Engineer: The target is a bacterial transcriptional regulator of the BolA family, and the site spans a helical surface and the strand beside it. The binder is a nanobody, numbered sequentially along its chain.

Target sequence: MYREPRGSVTRAGVNPEEMQKRIETAIPGASARVEGADRHFSAVVVAPAFEGRTRVEQHQMIYALFREEMASEEVHALALRTCTPAEREKETQNVAGHP

Starting nanobody: EVQLQASGGGLVQAGGSLRLSCAASGRTDSISARAWFRQAPGKEREFVTAINWSSGSTSYTDSVKGRFTISRDNAKNTVYLEMNSLKPEDTAVYYCATLVIAPGYAPGEYILRMYWGQGTQVTVSS

Backbone model:
Amino acid sequence: MYREPRGSVTRAGVNPEEMQKRIETAIPGASARVEGADRHFSAVVVAPAFEGRTRVEQHQMIYALFREEMASEEVHALALRTCTPAEREKETQNVAGHP
Amino acid sequence: EVQLQASGGGLVQAGGSLRLSCAASGRTDSISARAWFRQAPGKEREFVTAINWSSGSTSYTDSVKGRFTISRDNAKNTVYLEMNSLKPEDTAVYYCATLVIAPGYAPGEYILRMYWGQGTQVTVSS
């Protein structure tokens, strides 16, 4: 797992753009959308690598990428949805006011 | 809602061994992983090892591979860290932690959070 130097940045090294890049780099074919601030983030991750895996397994793949940041409380809470491409395609056809 | 109690720390000479324990109580039905972290004086808390609760798969930071072993006792809701060939640089407060995954607001959404126990001091003298 790649780890960024922490003592040389003005931020804690965690923001939606960097989190998205980390997910998309580590999980082949993944597309991620990350939002958030103030140590609270949400992510929707679509990846073919999720096929054949349980939701728990999919979530643990994401947790493993941010384990250190969750330990340092740079990520206090992560709201996470994981989807296969087929599931995402079905959802986009039926988007009508998402809560 | 989850309480974690770590114990088993102490003072040991370099080359020695210690075994830490971490018992969980309270609402344990959402636990997915248990981990050990450590924090040396003046440093940030760092990952040491973790075990996936359902599969038993383990991972270790490079500096402890071959020397530390994580294991579990499901009946006691307890995880152990067996530390061998201890070095002065292993001196730290050791924390156990658990990853909890719980349903979120929206369908298919889950919230991932870490819960932490009290630390136990490990001191390795040269």

How do they meet?

Analyst: Nothing here is measured in a lab: both the structures and the effects of mutations are computed. The nanobody's CDR3 lies along the target's strand, where Y110 and L112 pair their backbones with target L80 and L78, and E109 and I111 rest on target A79. The same loop covers target H59, Y63 and M70 on the helical surface. Binder S32 and N52 hydrogen-bond to target Q60, while framework residues F37, F47 and W116 cover target R67 and A71.

Engineer: The first step is A33E, in CDR1. What happens?

Analyst: It is expected to enhance affinity greatly. The alanine has no consistent contact, whereas glutamate forms a salt bridge with target R67 and both lies against and hydrogen-bonds to target Y63. The likely benefit is a side chain long enough to reach the helix, with a charge that complements the arginine. A33E enters the working design, the best so far and the baseline for the next step.

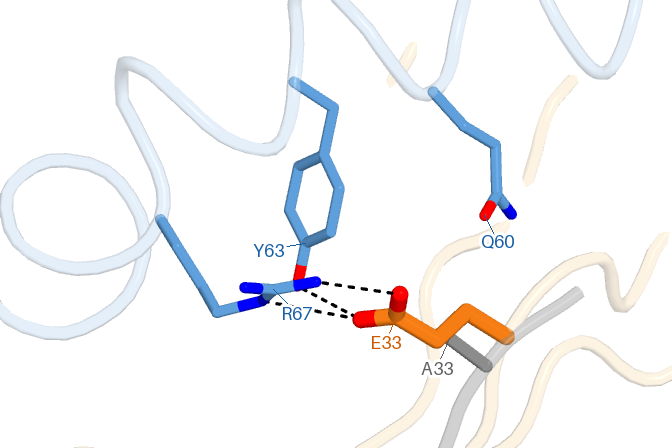
A33E is shown with target Q60, Y63 and R67, with the old side chain gray, the new one orange and target residues blue. Throughout, dashed lines are the polar contacts of just the one model drawn; the text counts only contacts that most of the models share.

Engineer: What about Y110F, in CDR3?

Analyst: The prediction is about level, so the working design keeps tyrosine. Phenylalanine preserves both the packing against target H59 and the backbone hydrogen bond with target L80. That suggests the tyrosine's hydroxyl adds little.

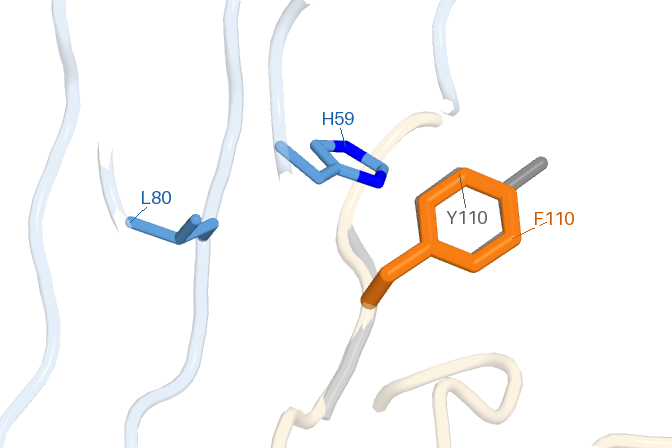
Y110F is shown with target H59 and L80.

Engineer: And Y110L at the same position?

Analyst: That comes out far behind in the prediction. Leucine still meets target H59 and pairs its backbone with target L80, but binder I101 loses its own contact with H59. Since phenylalanine is tolerated, a flat aromatic ring may support this part of the loop in a way that branched leucine cannot.

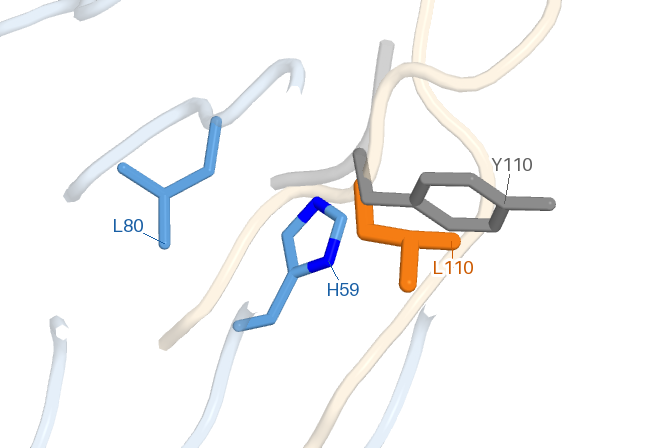
Y110L is shown with target H59 and L80.

Engineer: How does R113A/M114L, further along CDR3, fare?

Analyst: It is expected to reduce affinity sharply. In the working design, R113 rests on target A77, and M114 lies against target Y63 and M70. The variant cannot be placed reliably, so its contacts are unknown. Alanine might remove support along the strand, but this step does not separate the two mutations.

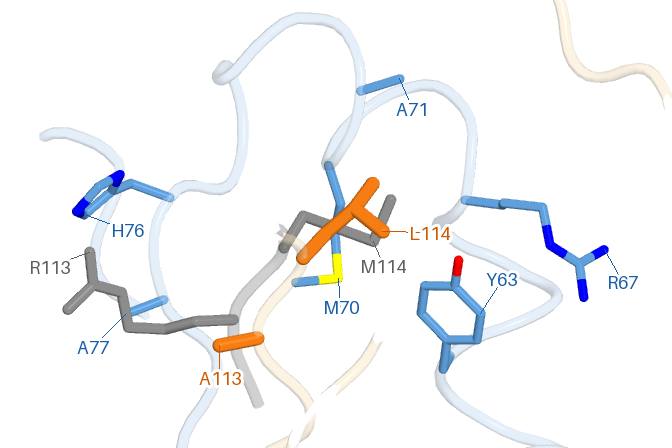
R113A/M114L is laid onto the earlier design's pose, with target Y63, M70, A71 and A77 among the residues drawn.

Engineer: What does L99D/L112R do, also in CDR3?

Analyst: The pair falls far behind in the prediction. Binder L99 ordinarily touches target Y63, while L112 sits against target L80 and pairs its backbone with target L78. No dependable arrangement emerges for the variant. Both mutations put charges where leucines made nonpolar contacts, and stripping water from those charges is plausibly costly.

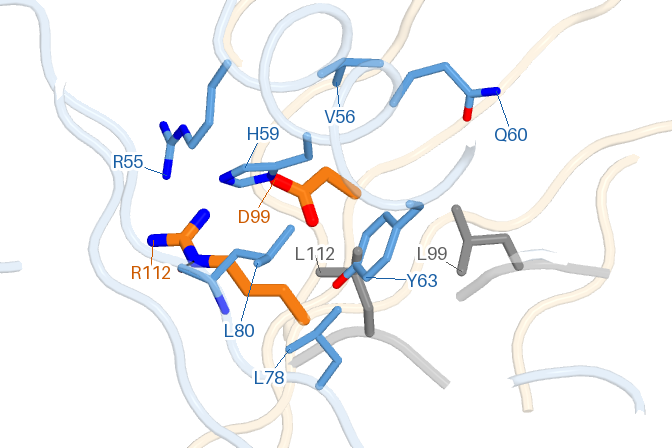
L99D/L112R is shown with target residues including H59, Y63, L78 and L80.

Engineer: What about N52S, in CDR2?

Analyst: Predicted affinity is essentially unchanged, and asparagine stays. It hydrogen-bonds to target Q60, which the shorter serine only grazes. That bond seems dispensable, perhaps because water can satisfy the same polar groups.

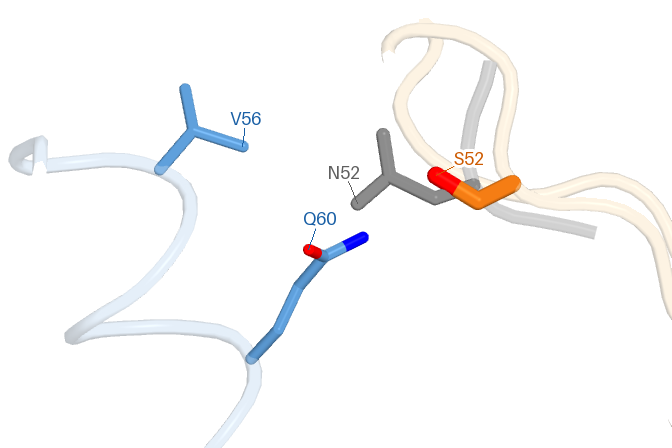
N52S is shown with target V56 and Q60.

Engineer: Back in CDR3, how does I101V/E109D compare?

Analyst: It comes out well behind in the prediction, by a large margin. Valine only brushes target H59, where isoleucine packed. Aspartate trades the glutamate's contact with target A79 for a salt bridge with target R81. Binder I111 also loses A79, while L112 gains packing against target L78. The new contacts apparently fail to offset the lost ones, though either mutation could be responsible.

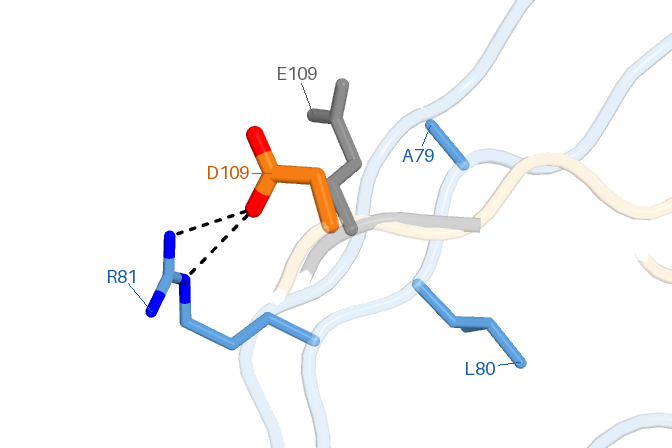
E109D is shown with target A79, L80 and R81.

Engineer: And S32N/L99R, spanning CDR1 and CDR3?

Analyst: A large reduction in affinity is expected. Binder S32 hydrogen-bonds to target Q60 through both backbone and side chain, and L99 rests on target Y63. With the mutations, the nanobody's placement is uncertain. A long, positive arginine may suit the leucine's nonpolar surroundings poorly, but the asparagine could contribute too.

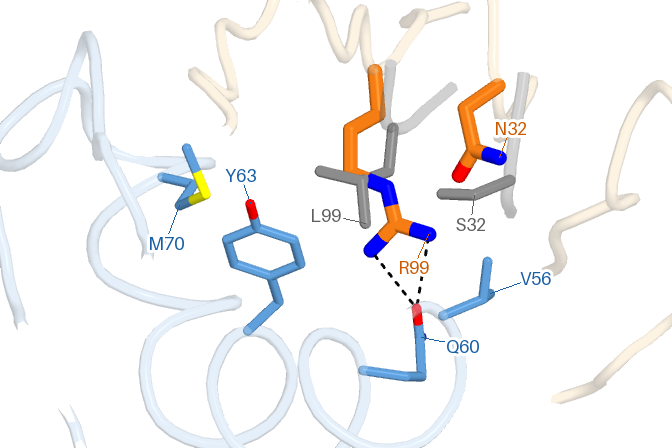
S32N/L99R is shown with target V56, Q60, Y63 and M70.

Engineer: What happens with E109I?

Analyst: It roughly ties in the prediction, so glutamate stays. Its packing against target A79 gives way to light contact between isoleucine and target A79, L80 and R81. The negative charge therefore seems unnecessary here, despite the nearby arginine.

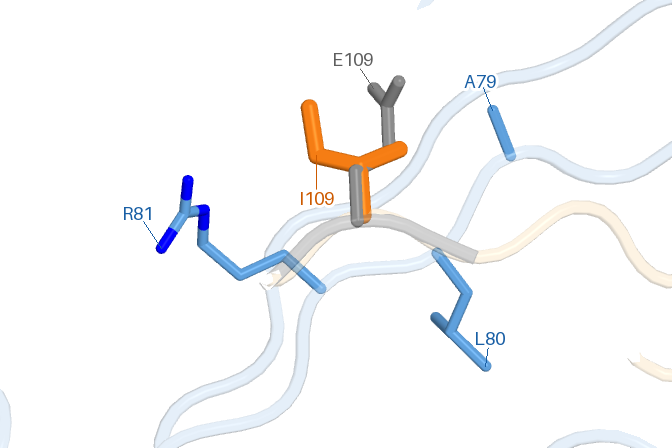
E109I is shown with target A79, L80 and R81.

Engineer: How about L99F/Y110R?

Analyst: The prediction puts it far behind. The original residues cover target Y63 and H59 respectively, and the variant has no trustworthy binding geometry. Phenylalanine may crowd the leucine's space, or arginine may be a poor substitute for the ring at 110. Neither explanation is isolated.

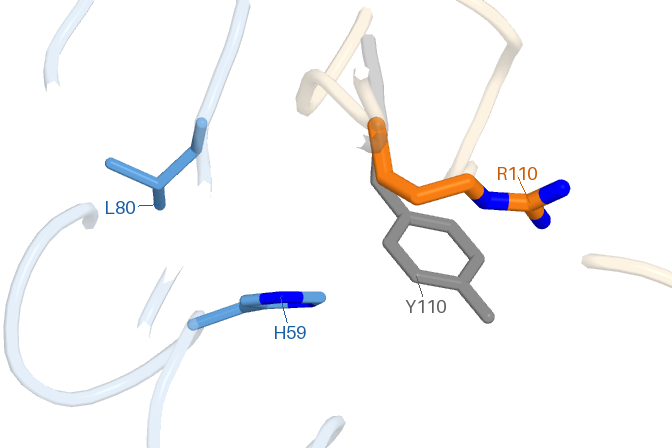
Y110R is laid onto the earlier design's pose beside target H59 and L80.

Engineer: And E109A?

Analyst: That is expected to reduce affinity. Alanine loses the packing against target A79 and only skims target L80 and R81, although binder L112 gains packing against target L78. Isoleucine also makes only light contact and is tolerated, so contacts alone do not explain the difference. Some bulk at 109 may help. The working design still carries only A33E.

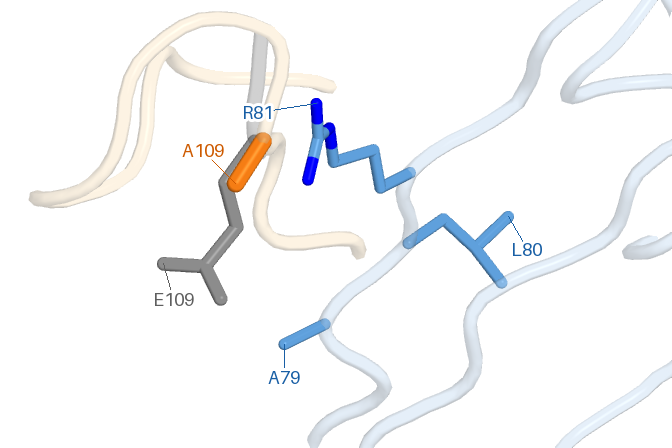
E109A is shown with target A79, L80 and R81.

Engineer: What does S32A/M114L do?

Analyst: It comes out ahead in the prediction. Alanine gives up the serine's side-chain hydrogen bond to target Q60 but keeps the backbone one. Leucine retains the methionine's contacts with target Y63 and M70 and adds target A71. Meanwhile, binder E33 loses its hydrogen bond to Y63 but keeps its salt bridge.

Broader nonpolar packing may outweigh the lost bonds, though neither mutation can be credited alone. The result also points toward R113A as the likelier problem in R113A/M114L. The working design becomes S32A/A33E/M114L.

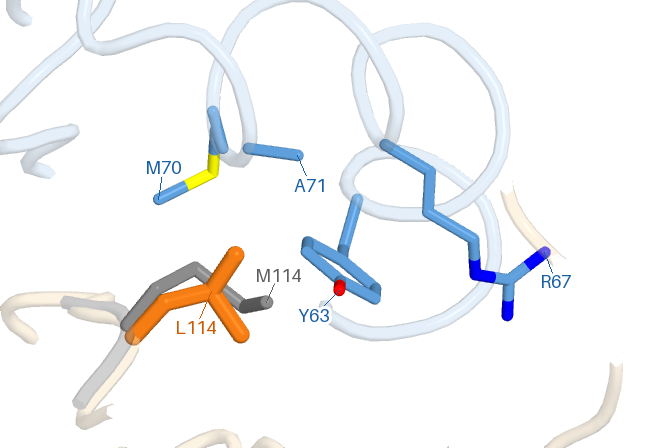
M114L is shown with target Y63, R67, M70 and A71.

Engineer: From there, what about A106L in CDR3?

Analyst: Expected affinity holds about steady, and alanine stays. Neither residue makes lasting contact with the target, so the added hydrophobic surface presumably has nothing there to cover.

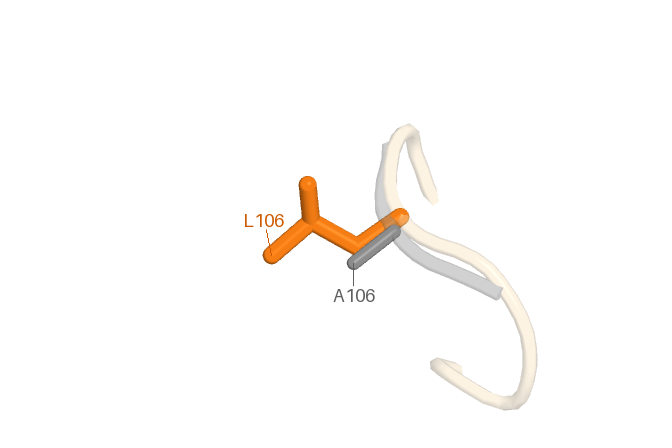
A106L is shown with no target residue near enough to draw.

Engineer: How does S59Y/I101K, in CDR2 and CDR3, turn out?

Analyst: It is expected to reduce affinity greatly. The nanobody adopts a different pose. Binder S59 had grazed target R67, and the tyrosine replacing it rests on target T54. Lysine at 101 loses the isoleucine's contact with target H59 and finds no stable partner. Losing that packing may unsettle the pose, but the bulky tyrosine could also move it.

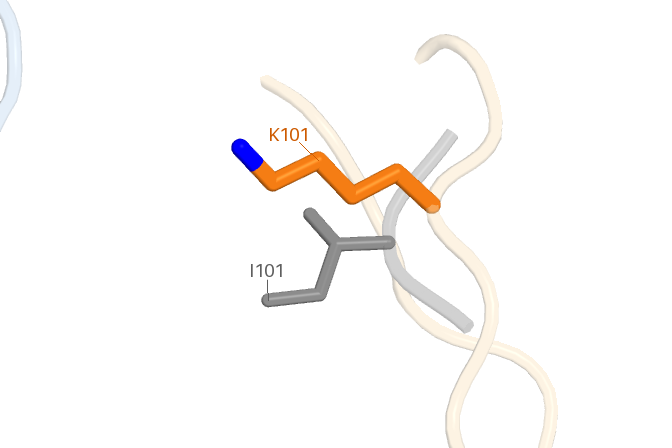
I101K is shown with the old binder laid onto the new pose and no target residue near enough to draw.

Engineer: What about Y110L/L114V?

Analyst: It trails far behind in the prediction. Binder Y110 normally engages target H59 and L80, and L114 spans target Y63, M70 and A71. The variant's position is too uncertain to assign contacts. Y110L alone was already strongly unfavorable, so this says little about valine at 114.

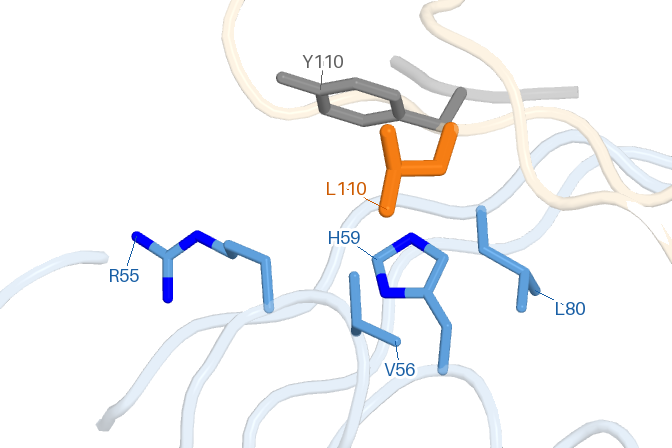
Y110L is shown with target R55, V56, H59 and L80.

Engineer: And L99V/L114G?

Analyst: Predicted affinity drops steeply. Both positions lose their packing against target Y63 and merely brush target M70, and 114 loses target A71 as well. Binder A32 moves its backbone hydrogen bond from target Q60 to Y63 and settles against that tyrosine, while binder L112 loses a contact with target H59. Shrinking both leucines probably hollows out the nonpolar center of the interface, and glycine may also loosen the loop.

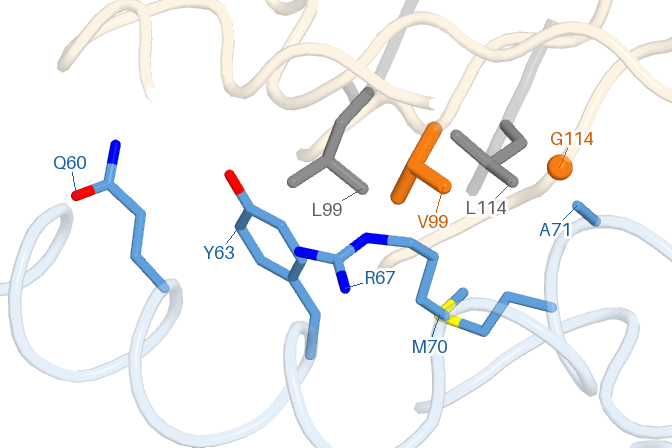
L99V/L114G is shown with target Q60, Y63, R67, M70 and A71.

Engineer: What does I101D do by itself?

Analyst: It comes out far behind in the prediction. The contact with target H59 disappears, aspartate finds no steady replacement, and the nanobody sits differently. This single mutation suggests that 101 needs a sizable nonpolar side chain, which fits the paired steps containing valine and lysine.

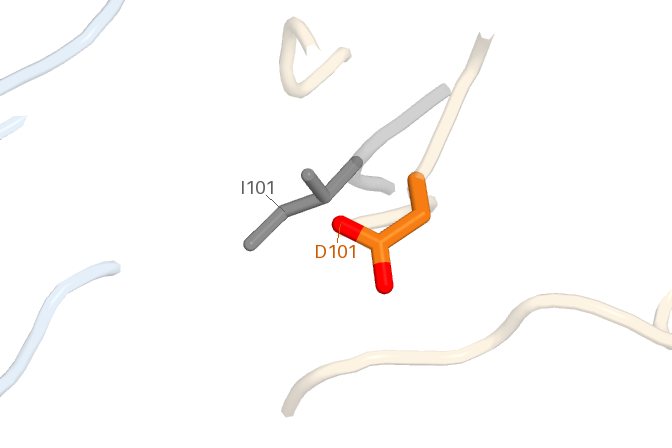
I101D is shown with the old binder laid onto the new pose and no target residue near enough to draw.

Engineer: Which design is best overall?

Analyst: The one carrying S32A/A33E/M114L. It comes out far ahead of the start in the prediction. Its modelled interface is moderately confident, and whether it really binds is unknown.

Final nanobody: EVQLQASGGGLVQAGGSLRLSCAASGRTDSIAERAWFRQAPGKEREFVTAINWSSGSTSYTDSVKGRFTISRDNAKNTVYLEMNSLKPEDTAVYYCATLVIAPGYAPGEYILRLYWGQGTQVTVSS

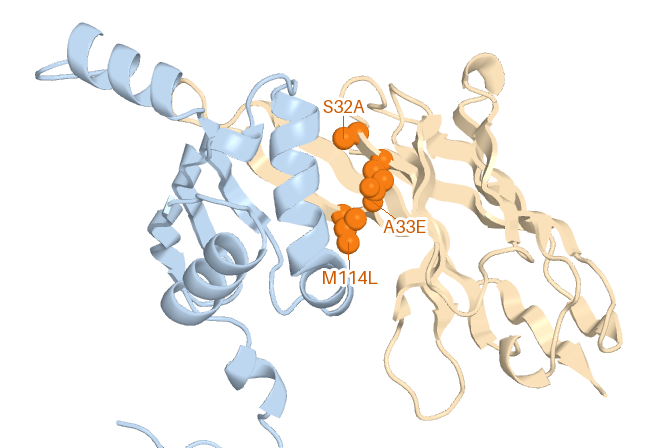
The final complex is shown with the target pale blue, the binder pale orange and the side chains changed by S32A/A33E/M114L as orange spheres.

Engineer: So what does this target want from a binder?

Analyst: The predictions favor nonpolar coverage of the helical surface, backbone pairing along the strand, and a glutamate at binder position 33 to meet target R67 and Y63. Around target H59, they favor isoleucine at binder 101 and an aromatic ring at 110, either tyrosine or phenylalanine. Leucines at binder 99, 112 and 114 cover target Y63, with 114 extending to target M70 and A71, while the backbones of binder 110 and 112 pair with target L80 and L78.

Elsewhere on the binder, alanine at 32 is favored together with leucine at 114, and R113 is probably worth keeping against target A77. Position 52 tolerates serine, 106 tolerates leucine, and 109 accepts isoleucine but fares worse with alanine. The predictions argue against aspartate at 101 and leucine at 110. With less certainty, because the mutations come in pairs, they also argue against charges at 99, 110 or 112, lysine at 101, and shrinking the side chains that cover target H59 and Y63.